# Designing an antibody Fv against UPF0235 protein KBB96_19060

The target is UPF0235 protein KBB96_19060, from Verrucomicrobiae.

Target sequence: MKLVVLAVPNASRSEISGWEDDPRAGRVLRVRIAAPPVEGKANAALRDFLAKSLGLSKAAVVLEKGDGSRVKTFRIPDGTALP

Starting Fv, numbered sequentially along the heavy (H:) and light (L:) chains: VH: QVQLQESGPGLVKPSETLSLTCTVSGGSIKADILYWGWIRQPPGKGLEWIGSIRYGGSPTYNPSLKSRVTISVDTSKNQFSLKMNSMTAADTAVYYCARLDEDGWYANSDRSILLFDYWGQGTLVTVSS VL: QSALTQPPSVSGAPGQRVAISCTGSSANSGGGYDIHWYQQLPRTAPKLLIYGNSDRASGVPDRFSGSQSGTSASLVITGLQPEDEADYFCQSSDSKTRRSVFGTGTKVTVL

Folding the sequences together gives this model.
Amino acid sequence: MKLVVLAVPNASRSEISGWEDDPRAGRVLRVRIAAPPVEGKANAALRDFLAKSLGLSKAAVVLEKGDGSRVKTFRIPDGTALP
Amino acid sequence: QVQLQESGPGLVKPSETLSLTCTVSGGSIKADILYWGWIRQPPGKGLEWIGSIRYGGSPTYNPSLKSRVTISVDTSKNQFSLKMNSMTAADTAVYYCARLDEDGWYANSDRSILLFDYWGQGTLVTVSS
Amino acid sequence: QSALTQPPSVSGAPGQRVAISCTGSSANSGGGYDIHWYQQLPRTAPKLLIYGNSDRASGVPDRFSGSQSGTSASLVITGLQPEDEADYFCQSSDSKTRRSVFGTGTKVTVL
């Protein structure tokens, strides 16, 4: 299944802020990440935080779209419980 | 859901100051990465960006209008406002408030990434002599 | 200040293809060339249609597509529908100054 996330880097703490309707991507999960906005760090921290928050292995959370964008599409296992 | 609503007078006399307010509901004006902007459209014509401001930051203005425009934020009311001095008939337009969002994930991006993702319904301001 | 030039109007019959150019000589002092597109239906506020040159906003049909090459961007509507009759604006912003500019606007007429 796909999970669309609107992400903010360089936050004071990592947190899920809730669901919202985004004009770009539609229904999104808003997520703040306590990681610097640099290649190799911010995306990895986001993936790891989502895996922990959803009760998934890191390998089960795959970034499919949005490497350099705040709008990110992840592939996760079907039937994953969402917040 | 975020909603934006313009308010203010629909009629302004020449040489007077336009004052408009945009009320934000369903979201906070204090969001770190968001900007709040004003755009106008003369009847039957195109869109002109007036200026934008982020919470806690200095405004950015269209250079052609900068000398007579002030944009400010009132966080206690979850509002931002436009003042435009020395109004003339050429300033007759529909005035929109809008939210701007940055799509950049990396801090050192060269990309042109600010876009207008929510718009108010617009308010017609007529300058009548 | 940068300018984004669009044709004033384009027209087509239902089911046809129309294309709208957006050309700027120097849109962004940071060097990137990202164009966003807005649709304005009659008597309504503009709404985001395409962002980042080619990504469709939520709810936008796939008959709308965007592309960019060099200093030019294009919005293409295939399978033109009567409800596509609207004004279309491109827009860019400067990554350093945070200034925004809209294109001159294009009226699409169906039939």

All structures and binding outcomes here are computed predictions, and none has been measured.

## Mutant 1

Problem: The starting Fv is our baseline. Is the predicted effect on affinity positive, negative or null if we change H:aspartate 101 to histidine, H:aspartate 103 to arginine and H:tyrosine 106 to aspartate?

Solution: Negative, and the model cannot place the mutant reliably. Both baseline aspartates, in CDR-H3, form salt bridges with the target's Arg24 (unprefixed residues are always the target's). H:Asp101 also pairs with Arg70, and H:Tyr106 hydrogen-bonds to Asn43 and Asp67. The edits plausibly trade these attractions for repulsion.

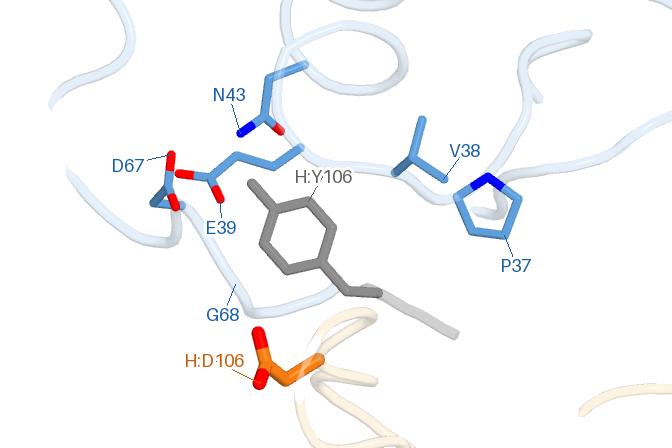
H:tyrosine 106 to aspartate, laid onto the baseline pose near Glu39, Asn43 and Asp67, with the old side chain gray, the new one orange and target residues blue. The close-ups each come from a single predicted structure, whose polar contacts are dashed; only those that persist from model to model count as bonds in the text.

## Mutant 2

Problem: Suppose we change H:glutamate 102 to aspartate, H:tryptophan 105 to isoleucine and L:glycine 30 to aspartate. Is the Fv expected to become a poorer binder?

Solution: Yes, a poorer one, with no dependable pose. In the baseline, H:Glu102 makes a backbone hydrogen bond with Arg70, and L:Gly30 has no lasting contact. H:Trp105 nestles among Ala7, Val8, Pro9, Ala42, Leu46 and Lys72 and hydrogen-bonds to Asn43. Short, branched isoleucine may fit this largely nonpolar pocket poorly.

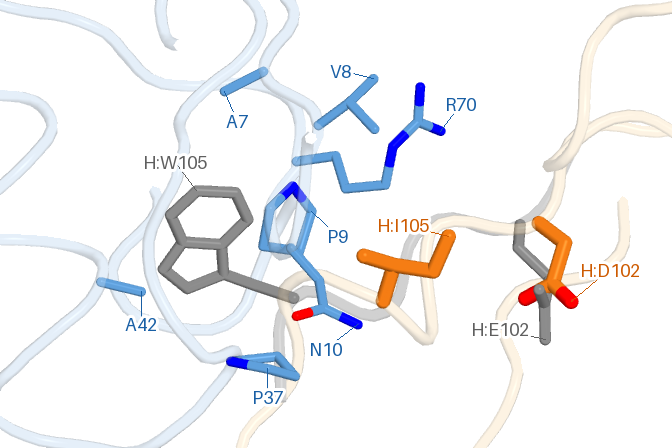
H:tryptophan 105 to isoleucine and H:glutamate 102 to aspartate, laid onto the baseline pose near Ala7, Pro9, Ala42 and Arg70.

## Mutant 3

Problem: What happens to predicted binding with H:tryptophan 105 to asparagine, H:arginine 111 to threonine and L:serine 58 to tyrosine?

Solution: It likely goes down, and the pose becomes uncertain. Baseline H:Arg111 only grazes Gly68, while L:Ser58 in CDR-L2 bonds backbone to backbone with Pro23 and Arg24. Small, polar asparagine in the tryptophan's pocket is a suspect, though the edits cannot be separated.

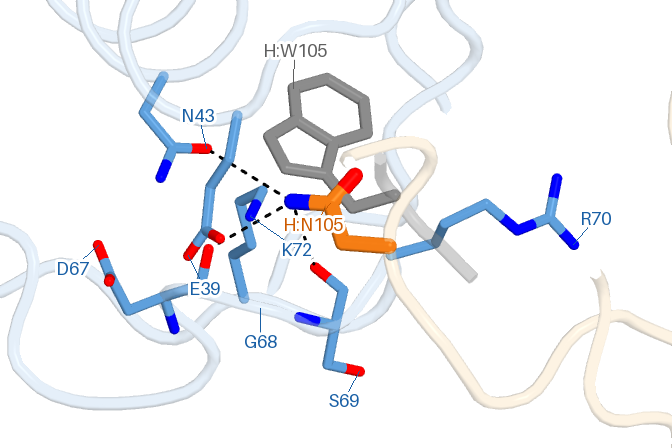
H:tryptophan 105 to asparagine, with Asn43, Gly68, Arg70 and Lys72.

## Mutant 4

Problem: Is predicted binding worse or better with H:glycine 104 to leucine, H:tyrosine 106 to phenylalanine and L:serine 58 to glycine?

Solution: Worse, with no trustworthy placement. Phenylalanine lacks the hydroxyl that H:Tyr106 can offer Asn43 and Asp67. Leucine adds bulk where H:Gly104 brushes Gly68 and Arg70, and glycine may loosen CDR-L2. Any of these could contribute.

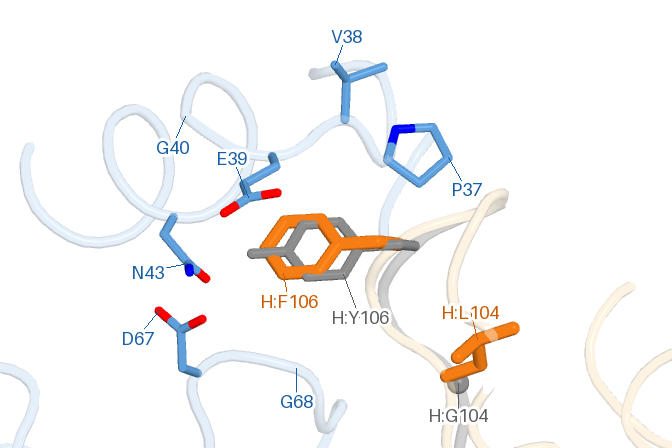
H:tyrosine 106 to phenylalanine and H:glycine 104 to leucine, with Val38, Asn43, Asp67 and Gly68.

## Mutant 5

Problem: Is L:tyrosine 51 to tryptophan predicted to be harmful or helpful?

Solution: Very helpful, apparently. The framework tyrosine rests against Arg24, and tryptophan keeps that contact while also reaching Val71. Its broader ring probably covers both the arginine and the nonpolar valine. This mutant becomes the baseline.

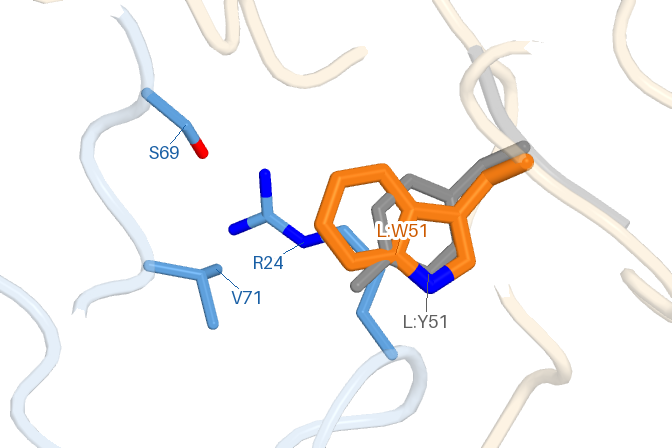
L:tyrosine 51 to tryptophan, with Arg24, Ser69 and Val71.

## Mutant 6

Problem: Do H:aspartate 101 to glutamate, H:glutamate 102 to aspartate and L:serine 58 to phenylalanine have a positive, negative or null effect on computed affinity?

Solution: Positive. H:Glu101 keeps the Arg24 salt bridge, loses the one to Arg70, and escapes the like charge of Asp22. H:Asp102 retains the backbone bond with Arg70. L:Phe58 keeps its backbone bonds and adds packing against Ala25 and Gly26, while H:Arg111 gains a hydrogen bond to the Gly68 backbone. Added packing and eased repulsion may both help. All three edits enter the baseline.

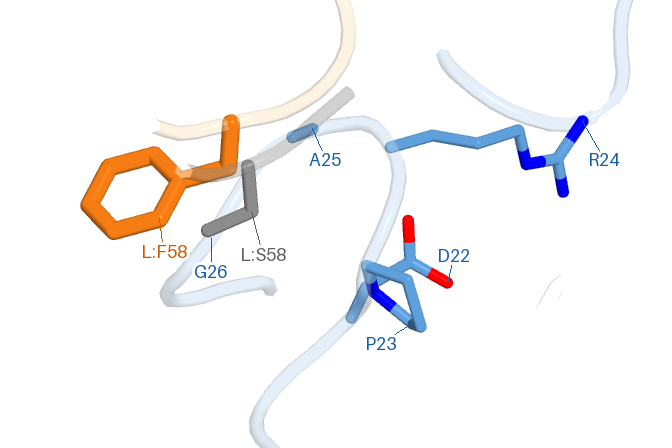
L:serine 58 to phenylalanine, with Pro23, Arg24, Ala25 and Gly26.

## Mutant 7

Problem: Suppose we change H:tryptophan 105 to methionine. Does the model expect a poorer binder?

Solution: Yes, a poorer one. Methionine stays in the pocket and bonds to the Gly68 backbone, but loses Val8, Leu46 and Asn43, hydrogen bond included. Elsewhere, H:Arg111 lets go of Gly68 and H:Tyr118 gains a bond to the Asp21 backbone. With the loop as it stands, the slimmer side chain seems to underfill the pocket.

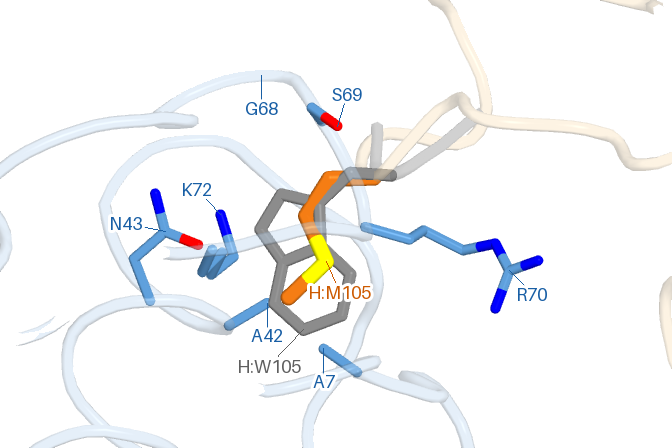
H:tryptophan 105 to methionine, with Ala7, Ala42, Asn43 and Gly68.

## Mutant 8

Problem: What happens to modelled binding with L:tryptophan 51 to glutamine?

Solution: It likely falls sharply, and no convincing pose remains. Glutamine offers no ring to lay against Arg24 and Val71. Tryptophan outranks both tyrosine and glutamine here, which suggests a need for broad aromatic surface.

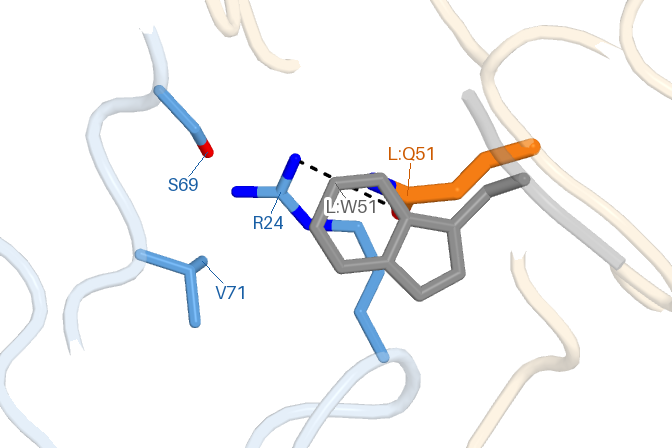
L:tryptophan 51 to glutamine, with Arg24, Ser69 and Val71.

## Mutant 9

Problem: Is computed binding worse or better with H:tryptophan 105 to tyrosine, H:arginine 111 to lysine and H:aspartate 117 to proline?

Solution: Worse. Tyrosine keeps the Asn43 hydrogen bond and adds a backbone bond with Gly68, but misses Val8 and Leu46. Lysine loses the arginine's hold on Gly68. Proline still touches Pro23 and removes a negative charge near Asp22, although H:Glu101 now lies close to that aspartate. The lost contacts may outweigh the gains.

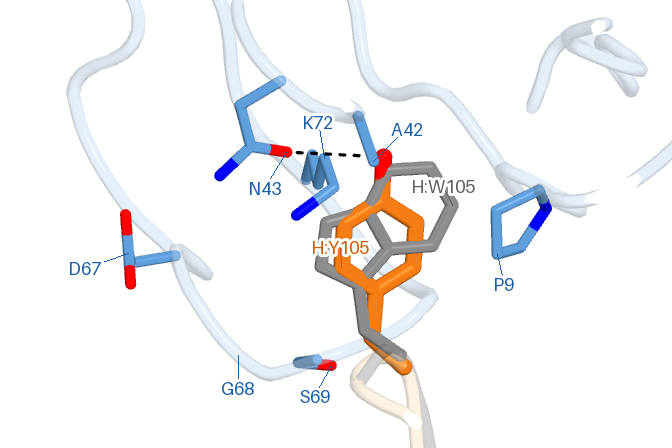
H:tryptophan 105 to tyrosine, with Pro9, Ala42, Asn43 and Gly68.

## Mutant 10

Problem: Are H:glycine 104 to tyrosine, H:tryptophan 105 to methionine and H:tyrosine 106 to glycine together predicted to be harmful or helpful?

Solution: Helpful, apparently. H:Tyr104 trades a backbone bond with Arg70 for packing on Gly68. H:Met105 lacks the tryptophan's hydrogen bond to Asn43, but touches Pro37, Asn43 and Leu46 and makes backbone bonds with Gly68, Ser69 and Lys72. H:Gly106 gives up the tyrosine's contacts, including those with Asn43 and Asp67, and bonds to the backbone of Pro37, Glu39 and Gly40. H:Ala107 shifts from Pro37 to the Glu39 backbone, joined by H:Asn108, while H:Arg111 releases Gly68.

Methionine alone lowers predicted binding, so its value seems to depend on its neighbors, which may let the loop reseat. All three edits enter the baseline.

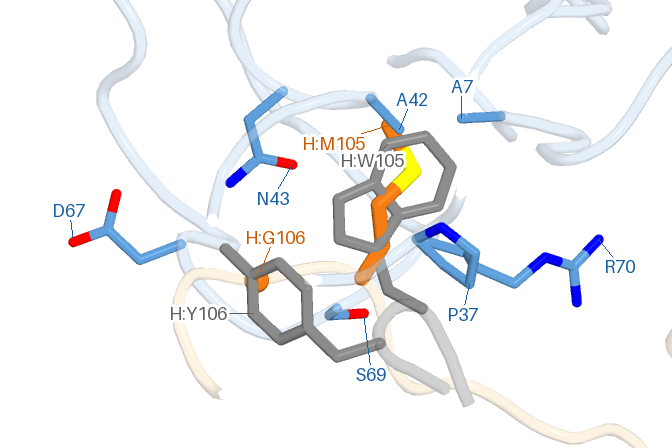
H:tryptophan 105 to methionine and H:tyrosine 106 to glycine, with Ala7, Pro37, Asn43 and Ser69.

## Mutant 11

Problem: Is the modelled effect on affinity positive, negative or null for H:glycine 106 to leucine, H:asparagine 108 to threonine and H:serine 109 to alanine?

Solution: Strongly negative. Leucine lies against Asp67 and Gly68, without the glycine's bonds to Pro37, Glu39 and Gly40. H:Thr108 and H:Ala109 both lose touch with Glu39. Contacts also slip at H:Asp103, H:Tyr104 and H:Met105, suggesting that the whole loop tip is displaced.

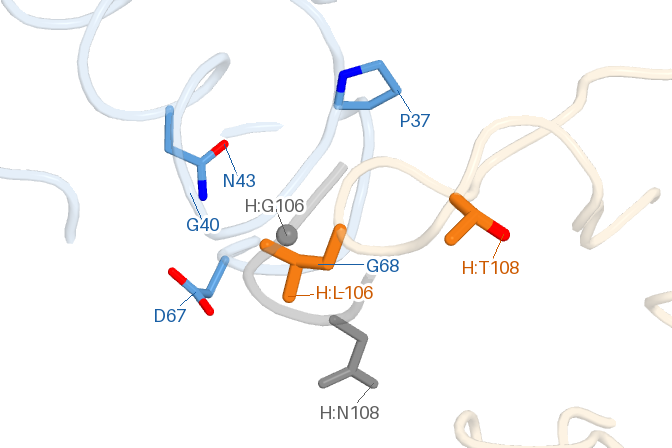
H:glycine 106 to leucine and H:asparagine 108 to threonine, with Pro37, Gly40, Asp67 and Gly68.

## Mutant 12

Problem: Suppose we change H:tyrosine 104 to valine, H:glycine 106 to proline and L:alanine 57 to aspartate. Is a poorer binder predicted?

Solution: Yes, a much poorer one, whose position is unresolved. Proline restricts the backbone and lacks an amide hydrogen, so it probably cannot reproduce the glycine's bonds. Valine also removes the ring lying on Gly68, and aspartate adds charge where L:Ala57 skims Pro23 and Arg24.

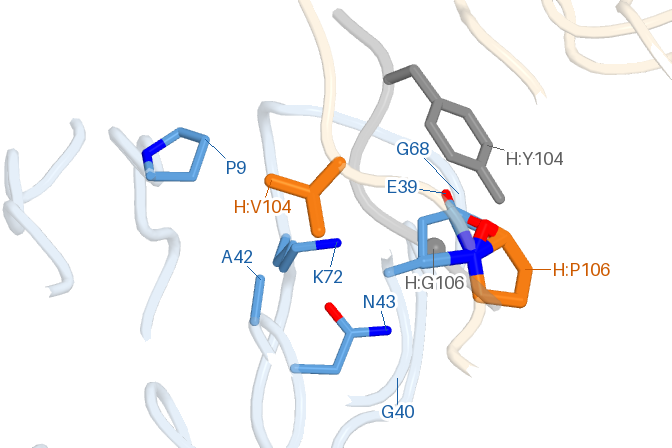
H:glycine 106 to proline and H:tyrosine 104 to valine, with Glu39, Gly40, Asn43 and Gly68.

## Mutant 13

Problem: What happens to expected binding with H:aspartate 103 to tyrosine, H:methionine 105 to glutamate and H:glycine 106 to threonine?

Solution: It likely drops steeply, and the model settles on no pose. Baseline H:Asp103 pairs with Arg24 and hydrogen-bonds to Ser69 and the Arg70 backbone. Tyrosine cannot supply that salt bridge, glutamate brings charge to a largely nonpolar pocket, and threonine may crowd the glycine's place.

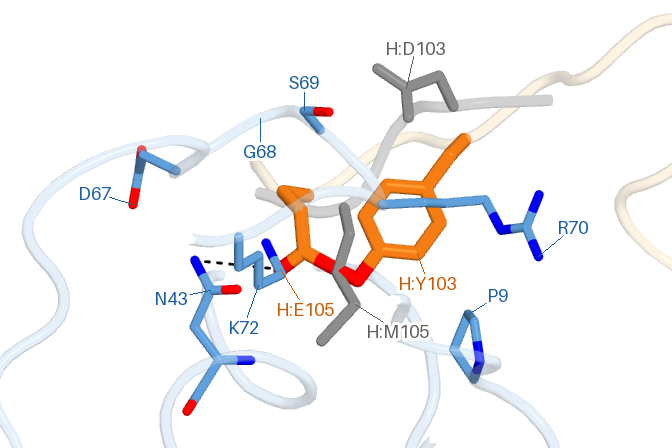
H:methionine 105 to glutamate and H:aspartate 103 to tyrosine, with Pro9, Asn43, Ser69 and Arg70.

## Mutant 14

Problem: Is modelled binding worse or better with H:aspartate 102 to tyrosine, H:tyrosine 104 to leucine and L:aspartate 55 to tyrosine?

Solution: Much worse, and the docking is unreliable. Replacing L:Asp55 removes a salt bridge with Lys65, and leucine lacks the flat face that H:Tyr104 presents to Gly68. H:Asp102 holds Arg70 through a backbone bond, so the contacts say little about its side chain.

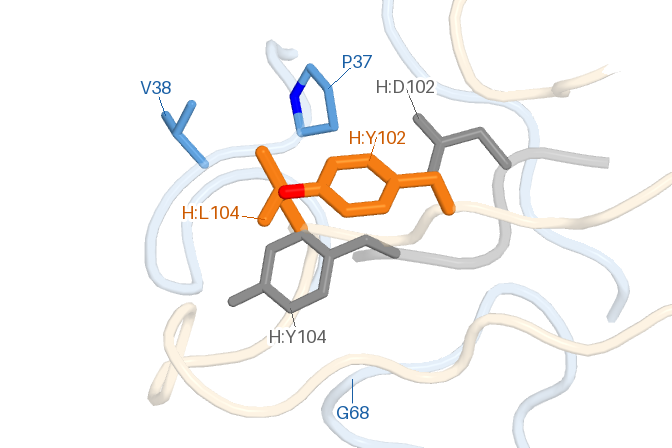
H:tyrosine 104 to leucine and H:aspartate 102 to tyrosine, with Pro37, Val38 and Gly68.

## Mutant 15

Problem: Is H:glycine 106 to serine expected to be harmful or helpful?

Solution: Very harmful, apparently. Serine keeps the backbone bond with Pro37 and touches Gly68, but loses Glu39 and Gly40. H:Tyr104 also leaves Gly68, H:Met105 loses its bond with Lys72, and H:Ala107 its bond with Glu39. This lone edit suggests that the reseated loop needs glycine's tiny size or backbone freedom.

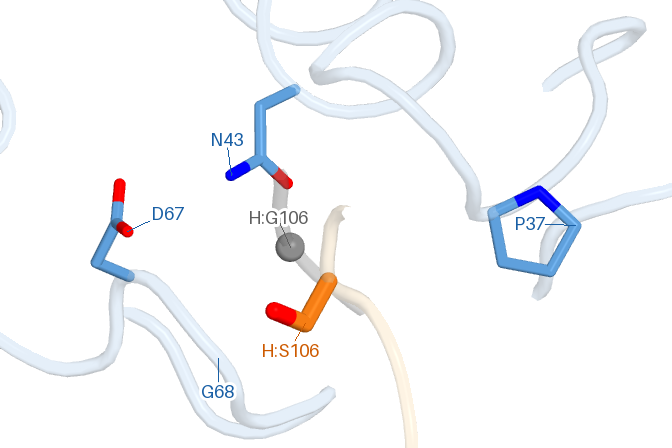
H:glycine 106 to serine, with Pro37, Asn43, Asp67 and Gly68.

## Mutant 16

Problem: Do H:aspartate 103 to leucine, H:glycine 106 to serine and H:leucine 115 to isoleucine have a positive, negative or null effect on predicted affinity?

Solution: Strongly negative, with no credible pose. Serine is already costly alone, so the other edits are hard to judge. Leucine cannot form the aspartate's salt bridge with Arg24, and isoleucine reshapes a side chain that leans on the same arginine.

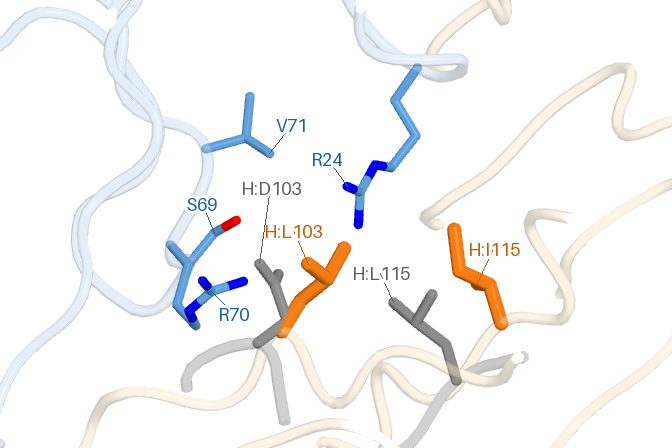
H:aspartate 103 to leucine and H:leucine 115 to isoleucine, with Arg24, Ser69, Arg70 and Val71.

## Mutant 17

Problem: Suppose we change H:aspartate 103 to arginine, H:serine 109 to methionine and L:tryptophan 51 to glutamine. Is the Fv predicted to bind more poorly?

Solution: Yes, far more poorly, and its placement is in doubt. The glutamine, damaging alone in an earlier baseline, again removes the ring against Arg24 and Val71. Arginine probably repels Arg24, and methionine adds bulk where H:Ser109 meets Glu39.

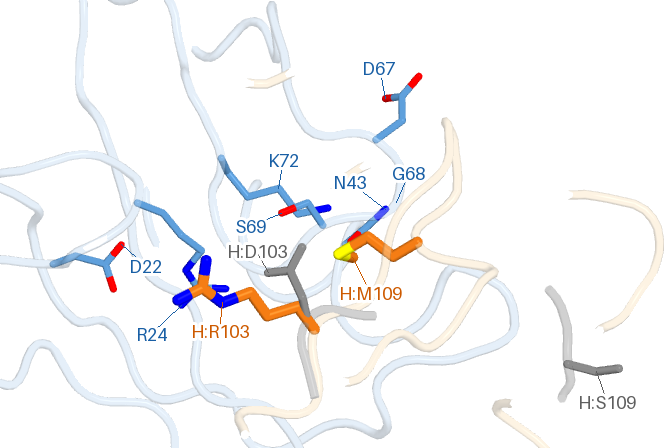
H:aspartate 103 to arginine and H:serine 109 to methionine, laid onto the baseline pose near Asp22, Arg24 and Ser69.

## What this target wants from a binder

The best design is mutant 10, which also carries the edits of mutants 5 and 6. It has a confidently modelled interface and is predicted to bind far better than the starting Fv.

Final sequence: VH: QVQLQESGPGLVKPSETLSLTCTVSGGSIKADILYWGWIRQPPGKGLEWIGSIRYGGSPTYNPSLKSRVTISVDTSKNQFSLKMNSMTAADTAVYYCARLEDDYMGANSDRSILLFDYWGQGTLVTVSS VL: QSALTQPPSVSGAPGQRVAISCTGSSANSGGGYDIHWYQQLPRTAPKLLIWGNSDRAFGVPDRFSGSQSGTSASLVITGLQPEDEADYFCQSSDSKTRRSVFGTGTKVTVL

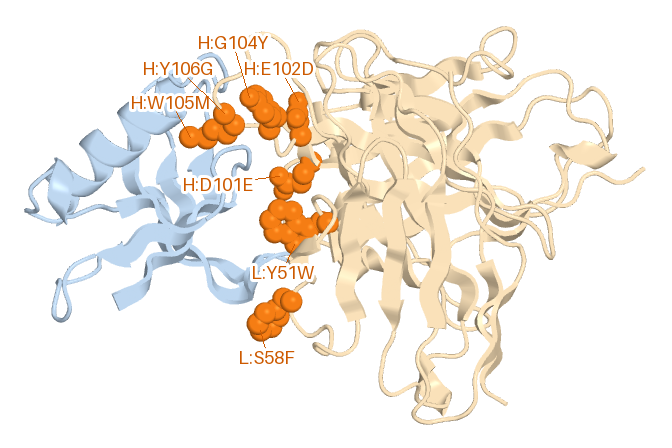
The final complex, with the target pale blue, the binder pale orange and side chains that differ from the start as orange spheres.

The predictions favor acidic and aromatic side chains around the target's Arg24. H:Glu101 and H:Asp103 pair with it, and in the final model H:Glu101 also reaches Arg70, despite lying near Asp22. L:Trp51, the clearest single gain, spans Arg24 and Val71. L:Phe58 covers Ala25 and Gly26, and L:Asp55 pairs with Lys65, though neither is tested alone.

At the CDR-H3 tip, they favor a large, mostly nonpolar residue in the pocket lined by Ala7, Pro9, Ala42 and Leu46. H:Trp105 suits the original loop, while H:Met105 is favored when flanked by H:Tyr104 and H:Gly106. That glycine appears to let the loop bond along the target's backbone from Pro37 to Gly40.

The predictions argue against shrinking L:Trp51 or giving H:Gly106 a side chain in this loop. More tentatively, since these edits come only in combinations, they disfavor removing the negative charge of H:Asp103 or replacing H:Met105 or H:Trp105 with a small or charged residue.